# Shaping a helical minibinder against Takifugu GADD45 beta b

The target is growth arrest and DNA-damage-inducible, beta b, from Takifugu, possibly just one domain of it: LDLFLDQVDYFVDLTMTLEDLIGTGNRDKRLDPVSQALEELLVAAQRQDCLTLGVYESAKLMNVDPDSVVLCVLATDEEDEDDIALQIHFTLLQAFCCDNDVNILRLSGMRRLTQLLEDDAGVGTEPRDLHCILVTNPPVQPLQCQALQHVSSFCQESRGQNQWVPCLELQDR

The starting binder had 71 residues: DEDDDEELRRIRRKYRALFRIWLRIMEEDGEDGEGFEESLREVFELFESAREELFRIKTRMLRRRRRRRRR

The predicted pose of the binder on its target:
Amino acid sequence: LDLFLDQVDYFVDLTMTLEDLIGTGNRDKRLDPVSQALEELLVAAQRQDCLTLGVYESAKLMNVDPDSVVLCVLATDEEDEDDIALQIHFTLLQAFCCDNDVNILRLSGMRRLTQLLEDDAGVGTEPRDLHCILVTNPPVQPLQCQALQHVSSFCQESRGQNQWVPCLELQDR
Amino acid sequence: DEDDDEELRRIRRKYRALFRIWLRIMEEDGEDGEGFEESLREVFELFESAREELFRIKTRMLRRRRRRRRR
Repeated sequence: LDLFLDQVDYFVDLTMTLEDLIGTGNRDKRLDPVSQALEELLVAAQRQDCLTLGVYESAKLMNVDPDSVVLCVLATDEEDEDDIALQIHFTLLQAFCCDNDVNILRLSGMRRLTQLLEDDAGVGTEPRDLHCILVTNPPVQPLQCQALQHVSSFCQESRGQNQWVPCLELQDR
Repeated sequence: DEDDDEELRRIRRKYRALFRIWLRIMEEDGEDGEGFEESLREVFELFESAREELFRIKTRMLRRRRRRRRR
């Protein structure tokens, strides 16, 4: 059917609009276990030094060693819709991940994400760019987290349904 | 087909080259430069052109696969 030529899948991923993400409004509760697994993965990865934070730092790693990346997370809220540079960055990151078969997803709930990844006082310290987060799996000391399998399976299942960049929402609590 | 595979590899190298230019723009121009946004849009336009080329190649490969199955 579509052995090596996933033209439709690739095209759909690159043409996905913000209206598709925002317009769904209908919260799919079947995704709650996946969102919880993603939270567990991000916390475990941070503790094990397997996170790369920021658009620039993520782009650098993907350029040098894309095979070490097991997940790319693009996080936004409504305020980011007017940020033209960010939208261009996201488009480039999405295209690169899809071309290199890197699992990628979009995430909303920046407030929860910031709380989740806070590793010190957070106030008055270095500003961190959480719009792009890479989870890595170093060959010497691989990431230890069973939630990685759950998130990875979700991304692969979504790809089989022509959703190369699925969307998840983190809930406040 | 071997020719189609070579074209795909060429385009992927083009993607990587554009990706490196994008990285240089972020590193050298910084956040405040008036030319930063213009440079970023230029890279984006080149990236879109490469994506259109990739689309045409994948479409051609799909048509060849369908024709071989019908024969």

The binder laid two helices against a helical face of the target. From the first, binder F19, W22, L23 and M26 covered a patch that included target Y56, A59, H89 and F96, while binder R12 paired with target D99. From the second, binder L40, F44 and F47 lay along target A85, I88, L92 and A95.

Every structure here, and every gain, loss or tie in binding, was computed rather than measured. Each step made replacements in the baseline, the best binder so far.

## 1. Positions 19, 54, 61 and 62

There was reason to expect that F to D at position 19, L to F at 54, M to F at 61 and L to V at 62 made binding far weaker. No reliable complex emerged. Only binder F19 had been in steady contact, with target A59, N63 and F96, so a charge in that largely nonpolar spot was the chief suspect.

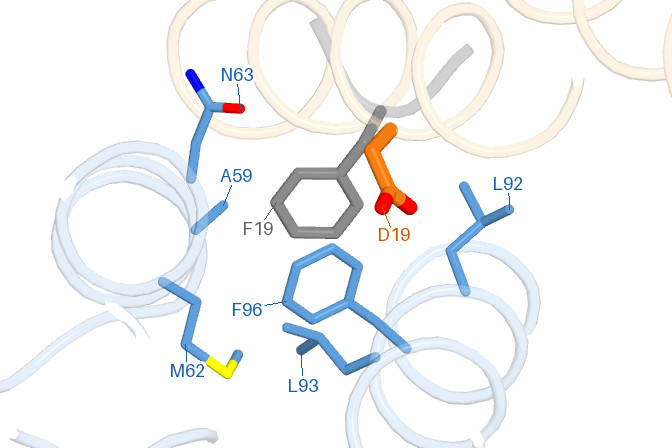
F to D at 19, laid onto the earlier pose near target A59, N63 and F96, with the old side chain gray, the new orange and target residues blue. The close-ups each come from a single predicted structure, whose polar contacts are dashed; a bond that most other predictions lack is treated as absent in the text.

## 2. Positions 12 and 20

Next came R to W at position 12 and R to Q at 20, and the result was a looser predicted binder, with no dependable pose. Binder R20 had only grazed target N63, but R12 had formed a salt bridge with target D99, which tryptophan cannot do.

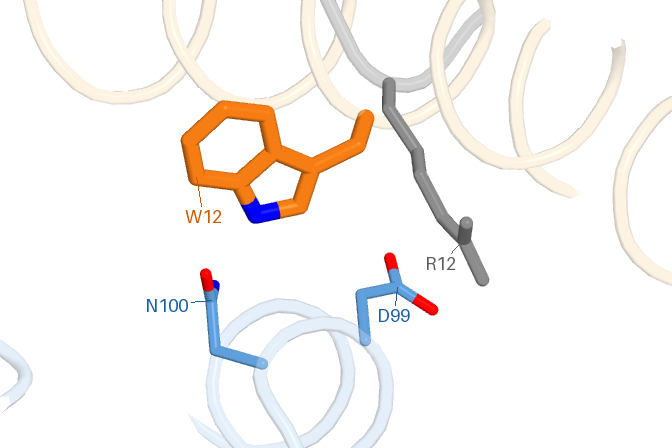
R to W at 12, beside target D99 and N100.

## 3. Positions 22, 26, 58 and 61

Once W to Y at position 22, M to I at 26, K to S at 58 and M to W at 61 were in, predicted affinity was much lower. The binder could not be placed reliably. Its W22 and M26 had both rested on target H89, with W22 also covering L92 and L93, so reshaping them together may have spoiled the fit.

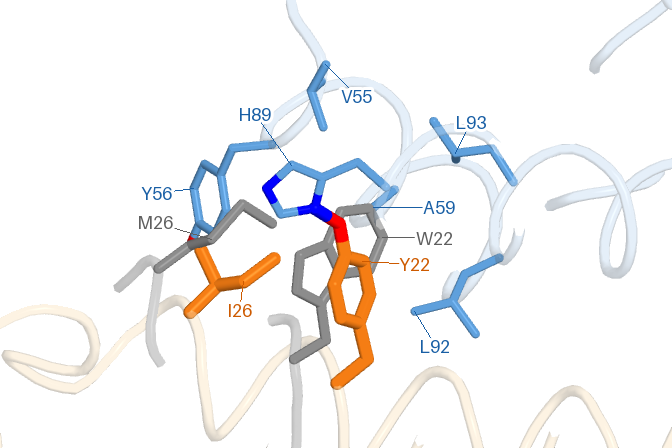
W to Y at 22 and M to I at 26, near target Y56, H89 and L92.

## 4. Positions 15, 59 and 65

With Y to L at position 15, T to L at 59 and R to A at 65, binding would probably be untouched. Binder L15 barely reached target D99, where tyrosine had packed, suggesting that this contact mattered little. The other two made no lasting contact. The baseline stayed.

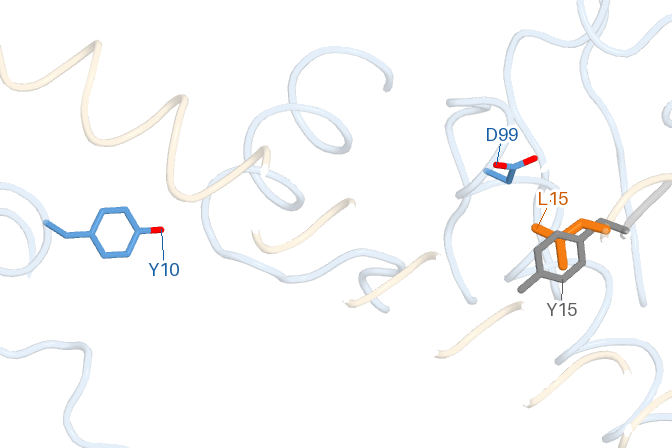
Y to L at 15, with target Y10 and D99.

## 5. Positions 54 and 58

The complex bearing L to K at position 54 and K to L at 58 was likely tighter. The pose shifted, and binder K54 formed a salt bridge with target D99 where leucine had held nothing. That charge pairing was a plausible cause, as binder L58 made no steady contact. Both replacements were kept.

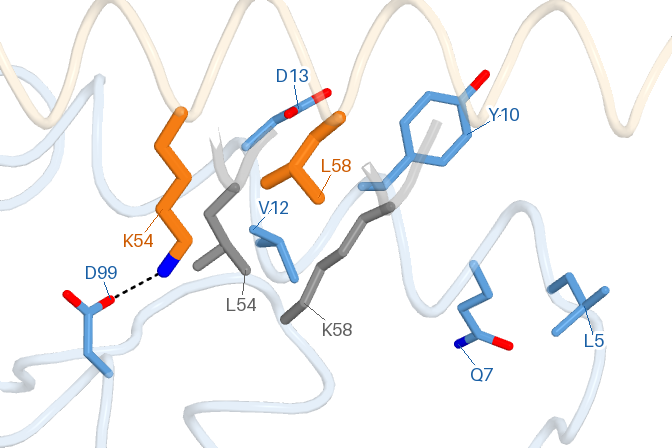
L to K at 54 and K to L at 58, with target Y10, D13 and D99.

## 6. Positions 20 and 22

Predicted affinity following R to G at position 20 and W to F at 22 turned out far lower, with no trustworthy pose. Phenylalanine could not make binder W22's hydrogen bond to target H89, and glycine tends to loosen helices, but neither effect was isolated.

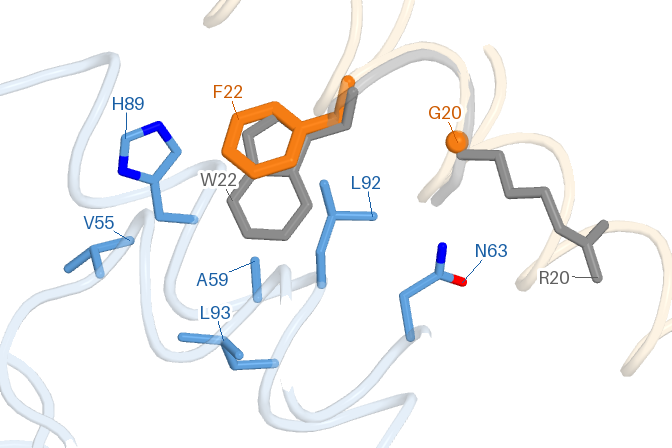
R to G at 20 and W to F at 22, near target N63, H89 and L92.

## 7. Positions 37, 44, 62 and 66

There was reason to expect that E to L at position 37, F to D at 44, L to R at 62 and R to L at 66 strengthened binding. Binder L37 gained a nonpolar footing on target I84 and A85, and binder R62 reached target F4. These gains may have outweighed binder D44 keeping target I88 but losing T91. Binder L66 stayed clear, and all four were carried forward.

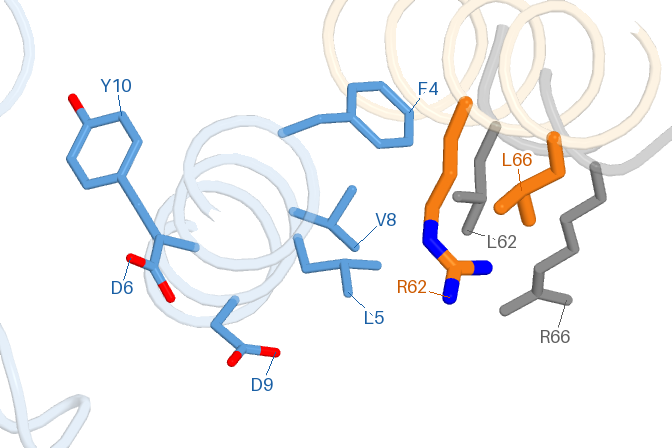
L to R at 62 and R to L at 66, near target F4, L5 and V8.

## 8. Positions 22 and 36

Under evaluation were W to F at position 22 and F to Y at 36, and they gave a tighter predicted binder. Binder F22 retained only target H89 and L92, but binder Y36 now hydrogen-bonded to H89. Its hydroxyl may have taken over tryptophan's job, which would explain the contrast with step 6. Binder F19 also gained target L93, and binder M26 traded target H89 for V55. The pair joined the baseline.

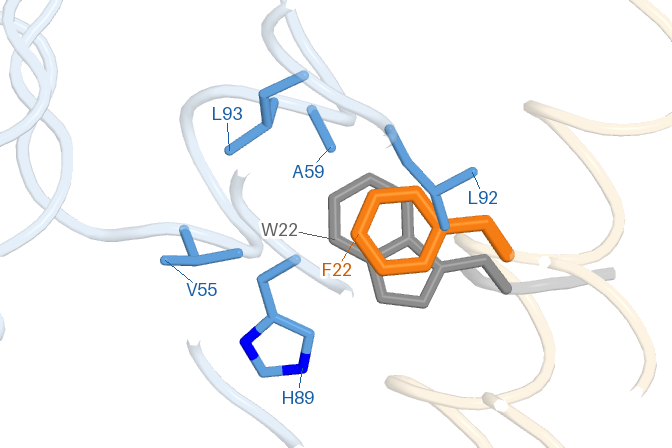
W to F at 22, among target V55, H89, L92 and L93.

## 9. Positions 27 and 69

Once E to M at position 27 and R to I at 69 were in, predicted affinity was about unchanged. Binder M27 still lay against target Y56 but lacked glutamate's hydrogen bond. New contacts from binder K54 and F55 to target Q7 and V8 may have compensated. Neither replacement was kept.

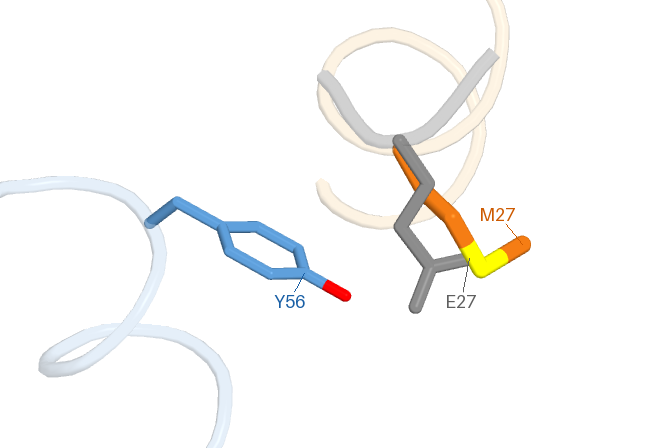
E to M at 27, beside target Y56.

## 10. Positions 22, 52 and 65

With F to I at position 22, E to Y at 52 and R to F at 65, binding would probably be badly compromised. No convincing pose was found. Only binder F22 had held the target, and branched isoleucine may have matched H89 and L92 less well than a flat ring.

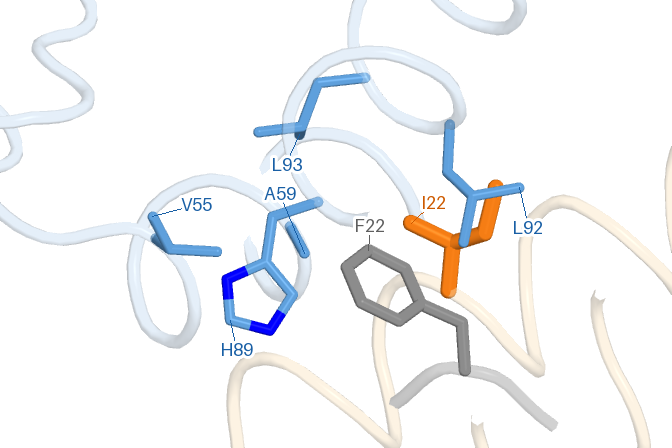
F to I at 22, laid onto the earlier pose near target H89 and L92.

## 11. Positions 22 and 41

The complex bearing F to R at position 22 and R to H at 41 was likely far looser, and its geometry was uncertain. Binder R41 had only brushed target I84 and I88, so the likelier problem was a charge replacing the ring against target H89 and L92.

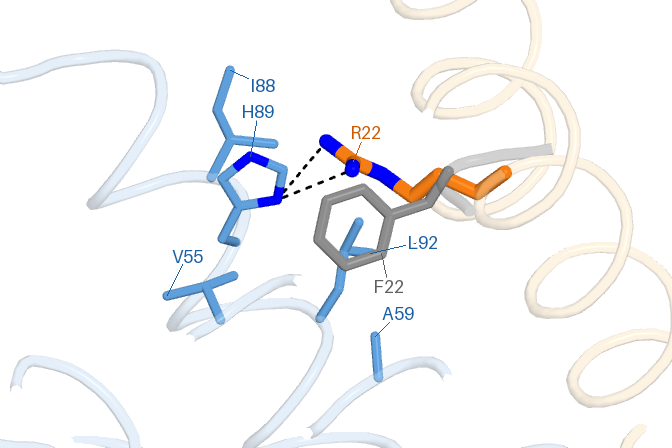
F to R at 22, near target I88, H89 and L92.

## 12. Positions 16, 27, 58 and 62

Predicted affinity following R to L at position 16, E to K at 27, L to K at 58 and R to F at 62 came out lower. In a shifted pose, binder K58 met target C98 and W164, and binder F62 met target R159 and G160. Those gains apparently did not repay binder K27 losing target Y56 and binder M26 losing target V55.

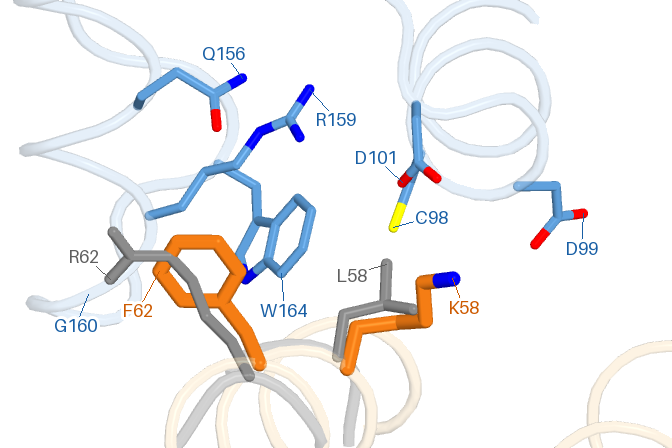
L to K at 58 and R to F at 62, with the old binder laid onto the new pose near target C98, R159 and W164.

## 13. Positions 19 and 40

There was reason to expect that F to D at position 19 and L to M at 40 greatly weakened binding. No reliable complex formed. Methionine was a mild substitute against target A85, I88 and H89, so suspicion again fell on losing the binder's ring beside target L93 and F96.

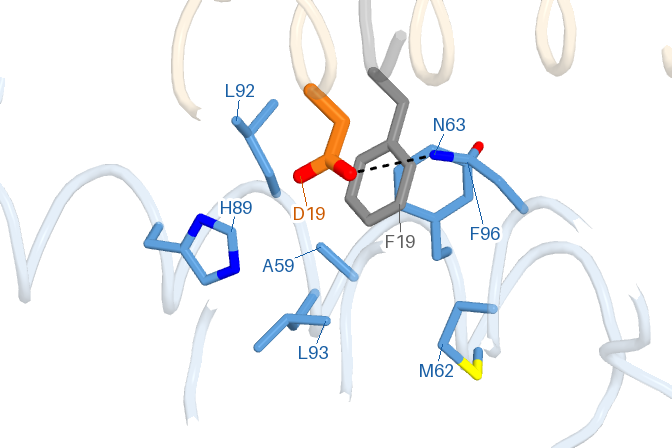
F to D at 19, among target A59, L93 and F96.

## 14. Positions 22, 26, 27 and 47

Here F to Y at position 22, M to F at 26, E to S at 27 and F to Y at 47 produced a much looser predicted binder. The pose shifted. Binder Y22 hydrogen-bonded to target H89 and binder F26 also reached it, while binder Y36 lost its packing there, hinting at crowding. Binder S27 dropped the hydrogen bond to target Y56, and binder Y47 kept its predecessor's contacts.

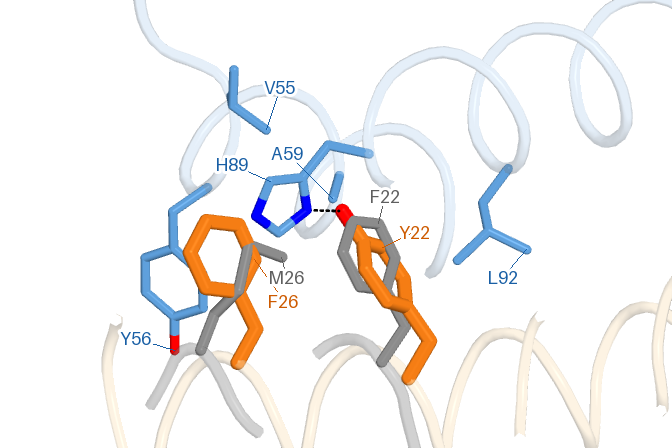
F to Y at 22 and M to F at 26, near target Y56, H89 and L92.

## 15. Positions 51 and 65

Once R to D at position 51 and R to K at 65 were in, predicted affinity fell sharply, with no credible pose. Binder R51 had packed on target L14 and hydrogen-bonded to its backbone, while binder R65 had no steady partner. Reversing the charge on this acidic target may have caused repulsion.

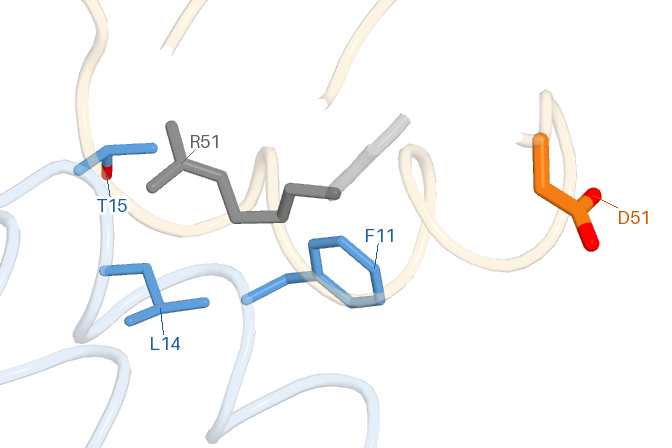
R to D at 51, laid onto the earlier pose near target F11, L14 and T15.

## 16. Positions 31 and 51

With E to K at position 31 and R to K at 51, binding would probably be much the same. Binder K31, in the loop, lost target H89, and binder K51 lost target L14. Step 15 therefore seemed more about charge than the L14 contact. The baseline stood.

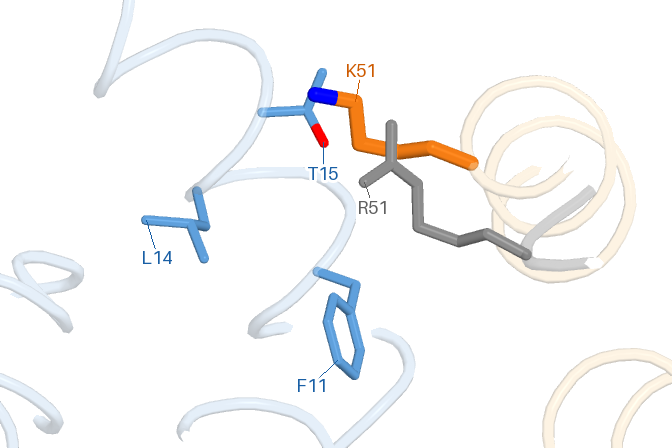
R to K at 51, near target F11, L14 and T15.

## 17. Positions 15, 23 and 33

The complex bearing Y to L at position 15, L to V at 23 and G to S at 33 was likely tighter. Binder V23 gave up target Y56 but held A59, K60 and N63. As the pose shifted, binder R16 reached target F96 and hydrogen-bonded to N63's backbone, and binder R20 settled on N63. The smaller valine perhaps let the helix reseat, since binder L15 and S33 made little or no contact. All three were kept.

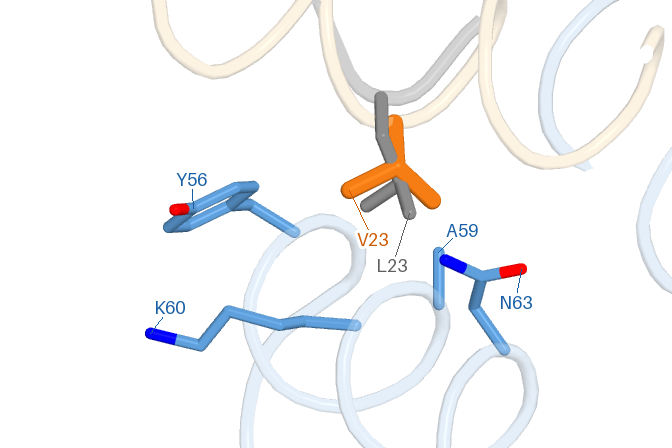
L to V at 23, with target Y56, A59, K60 and N63.

## 18. Positions 20, 47 and 59

Predicted affinity following R to G at position 20, F to T at 47 and T to I at 59 turned out higher. Binder I59 gained a hydrophobic contact with target V8, a possible source of the improvement. Binder G20 barely met target N63, and binder T47 kept target L92 but lost A95, so their contacts offered no explanation. All three entered the baseline.

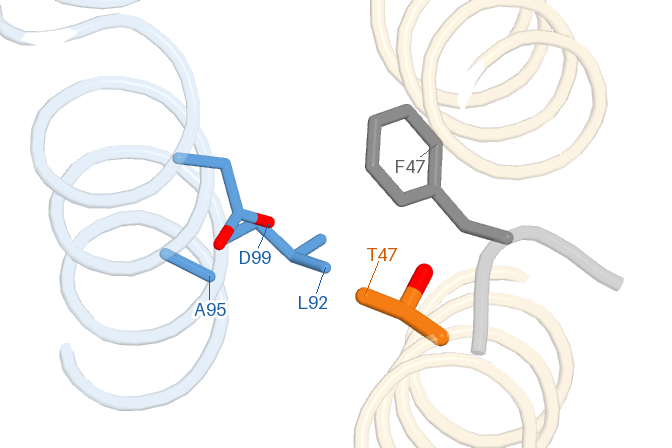
F to T at 47, near target L92, A95 and D99.

## What this target wants

Step 18 gave the best design, predicted to bind far better than the start and with a confidently modelled interface: DEDDDEELRRIRRKLRALFGIFVRIMEEDGEDSEGYLESLREVDELTESAREEKFRILIRMRRRRLRRRRR

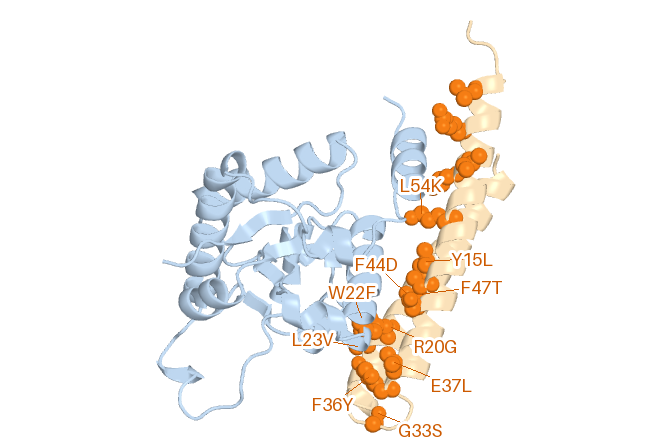
The final complex, with the target pale blue, the binder pale orange and side chains that differ from the start as orange spheres.

The predictions favor an aromatic core on the binder's first helix, with F19 against target A59, M62, L93 and F96, and F22 against target H89 and L92. Alongside it, compact V23 and flexible M26 cover target K60 and V55, respectively. On the second helix, they favor nonpolar L37 and L40 along target I84, A85 and I88, and F55 and I59 on target V8. Binder positions 44 and 47 did not need rings.

The favored polar anchors are binder Y36 to target H89, binder E27 to target Y56, binder R16 to target N63's backbone, and positive charges at binder 51 and 54 facing target D99.

The predictions disfavor aspartate at binder 19 or 51, isoleucine, arginine or tyrosine at 22, and phenylalanine at 22 without Y36. Since every replacement came with others, these preferences remain inferences.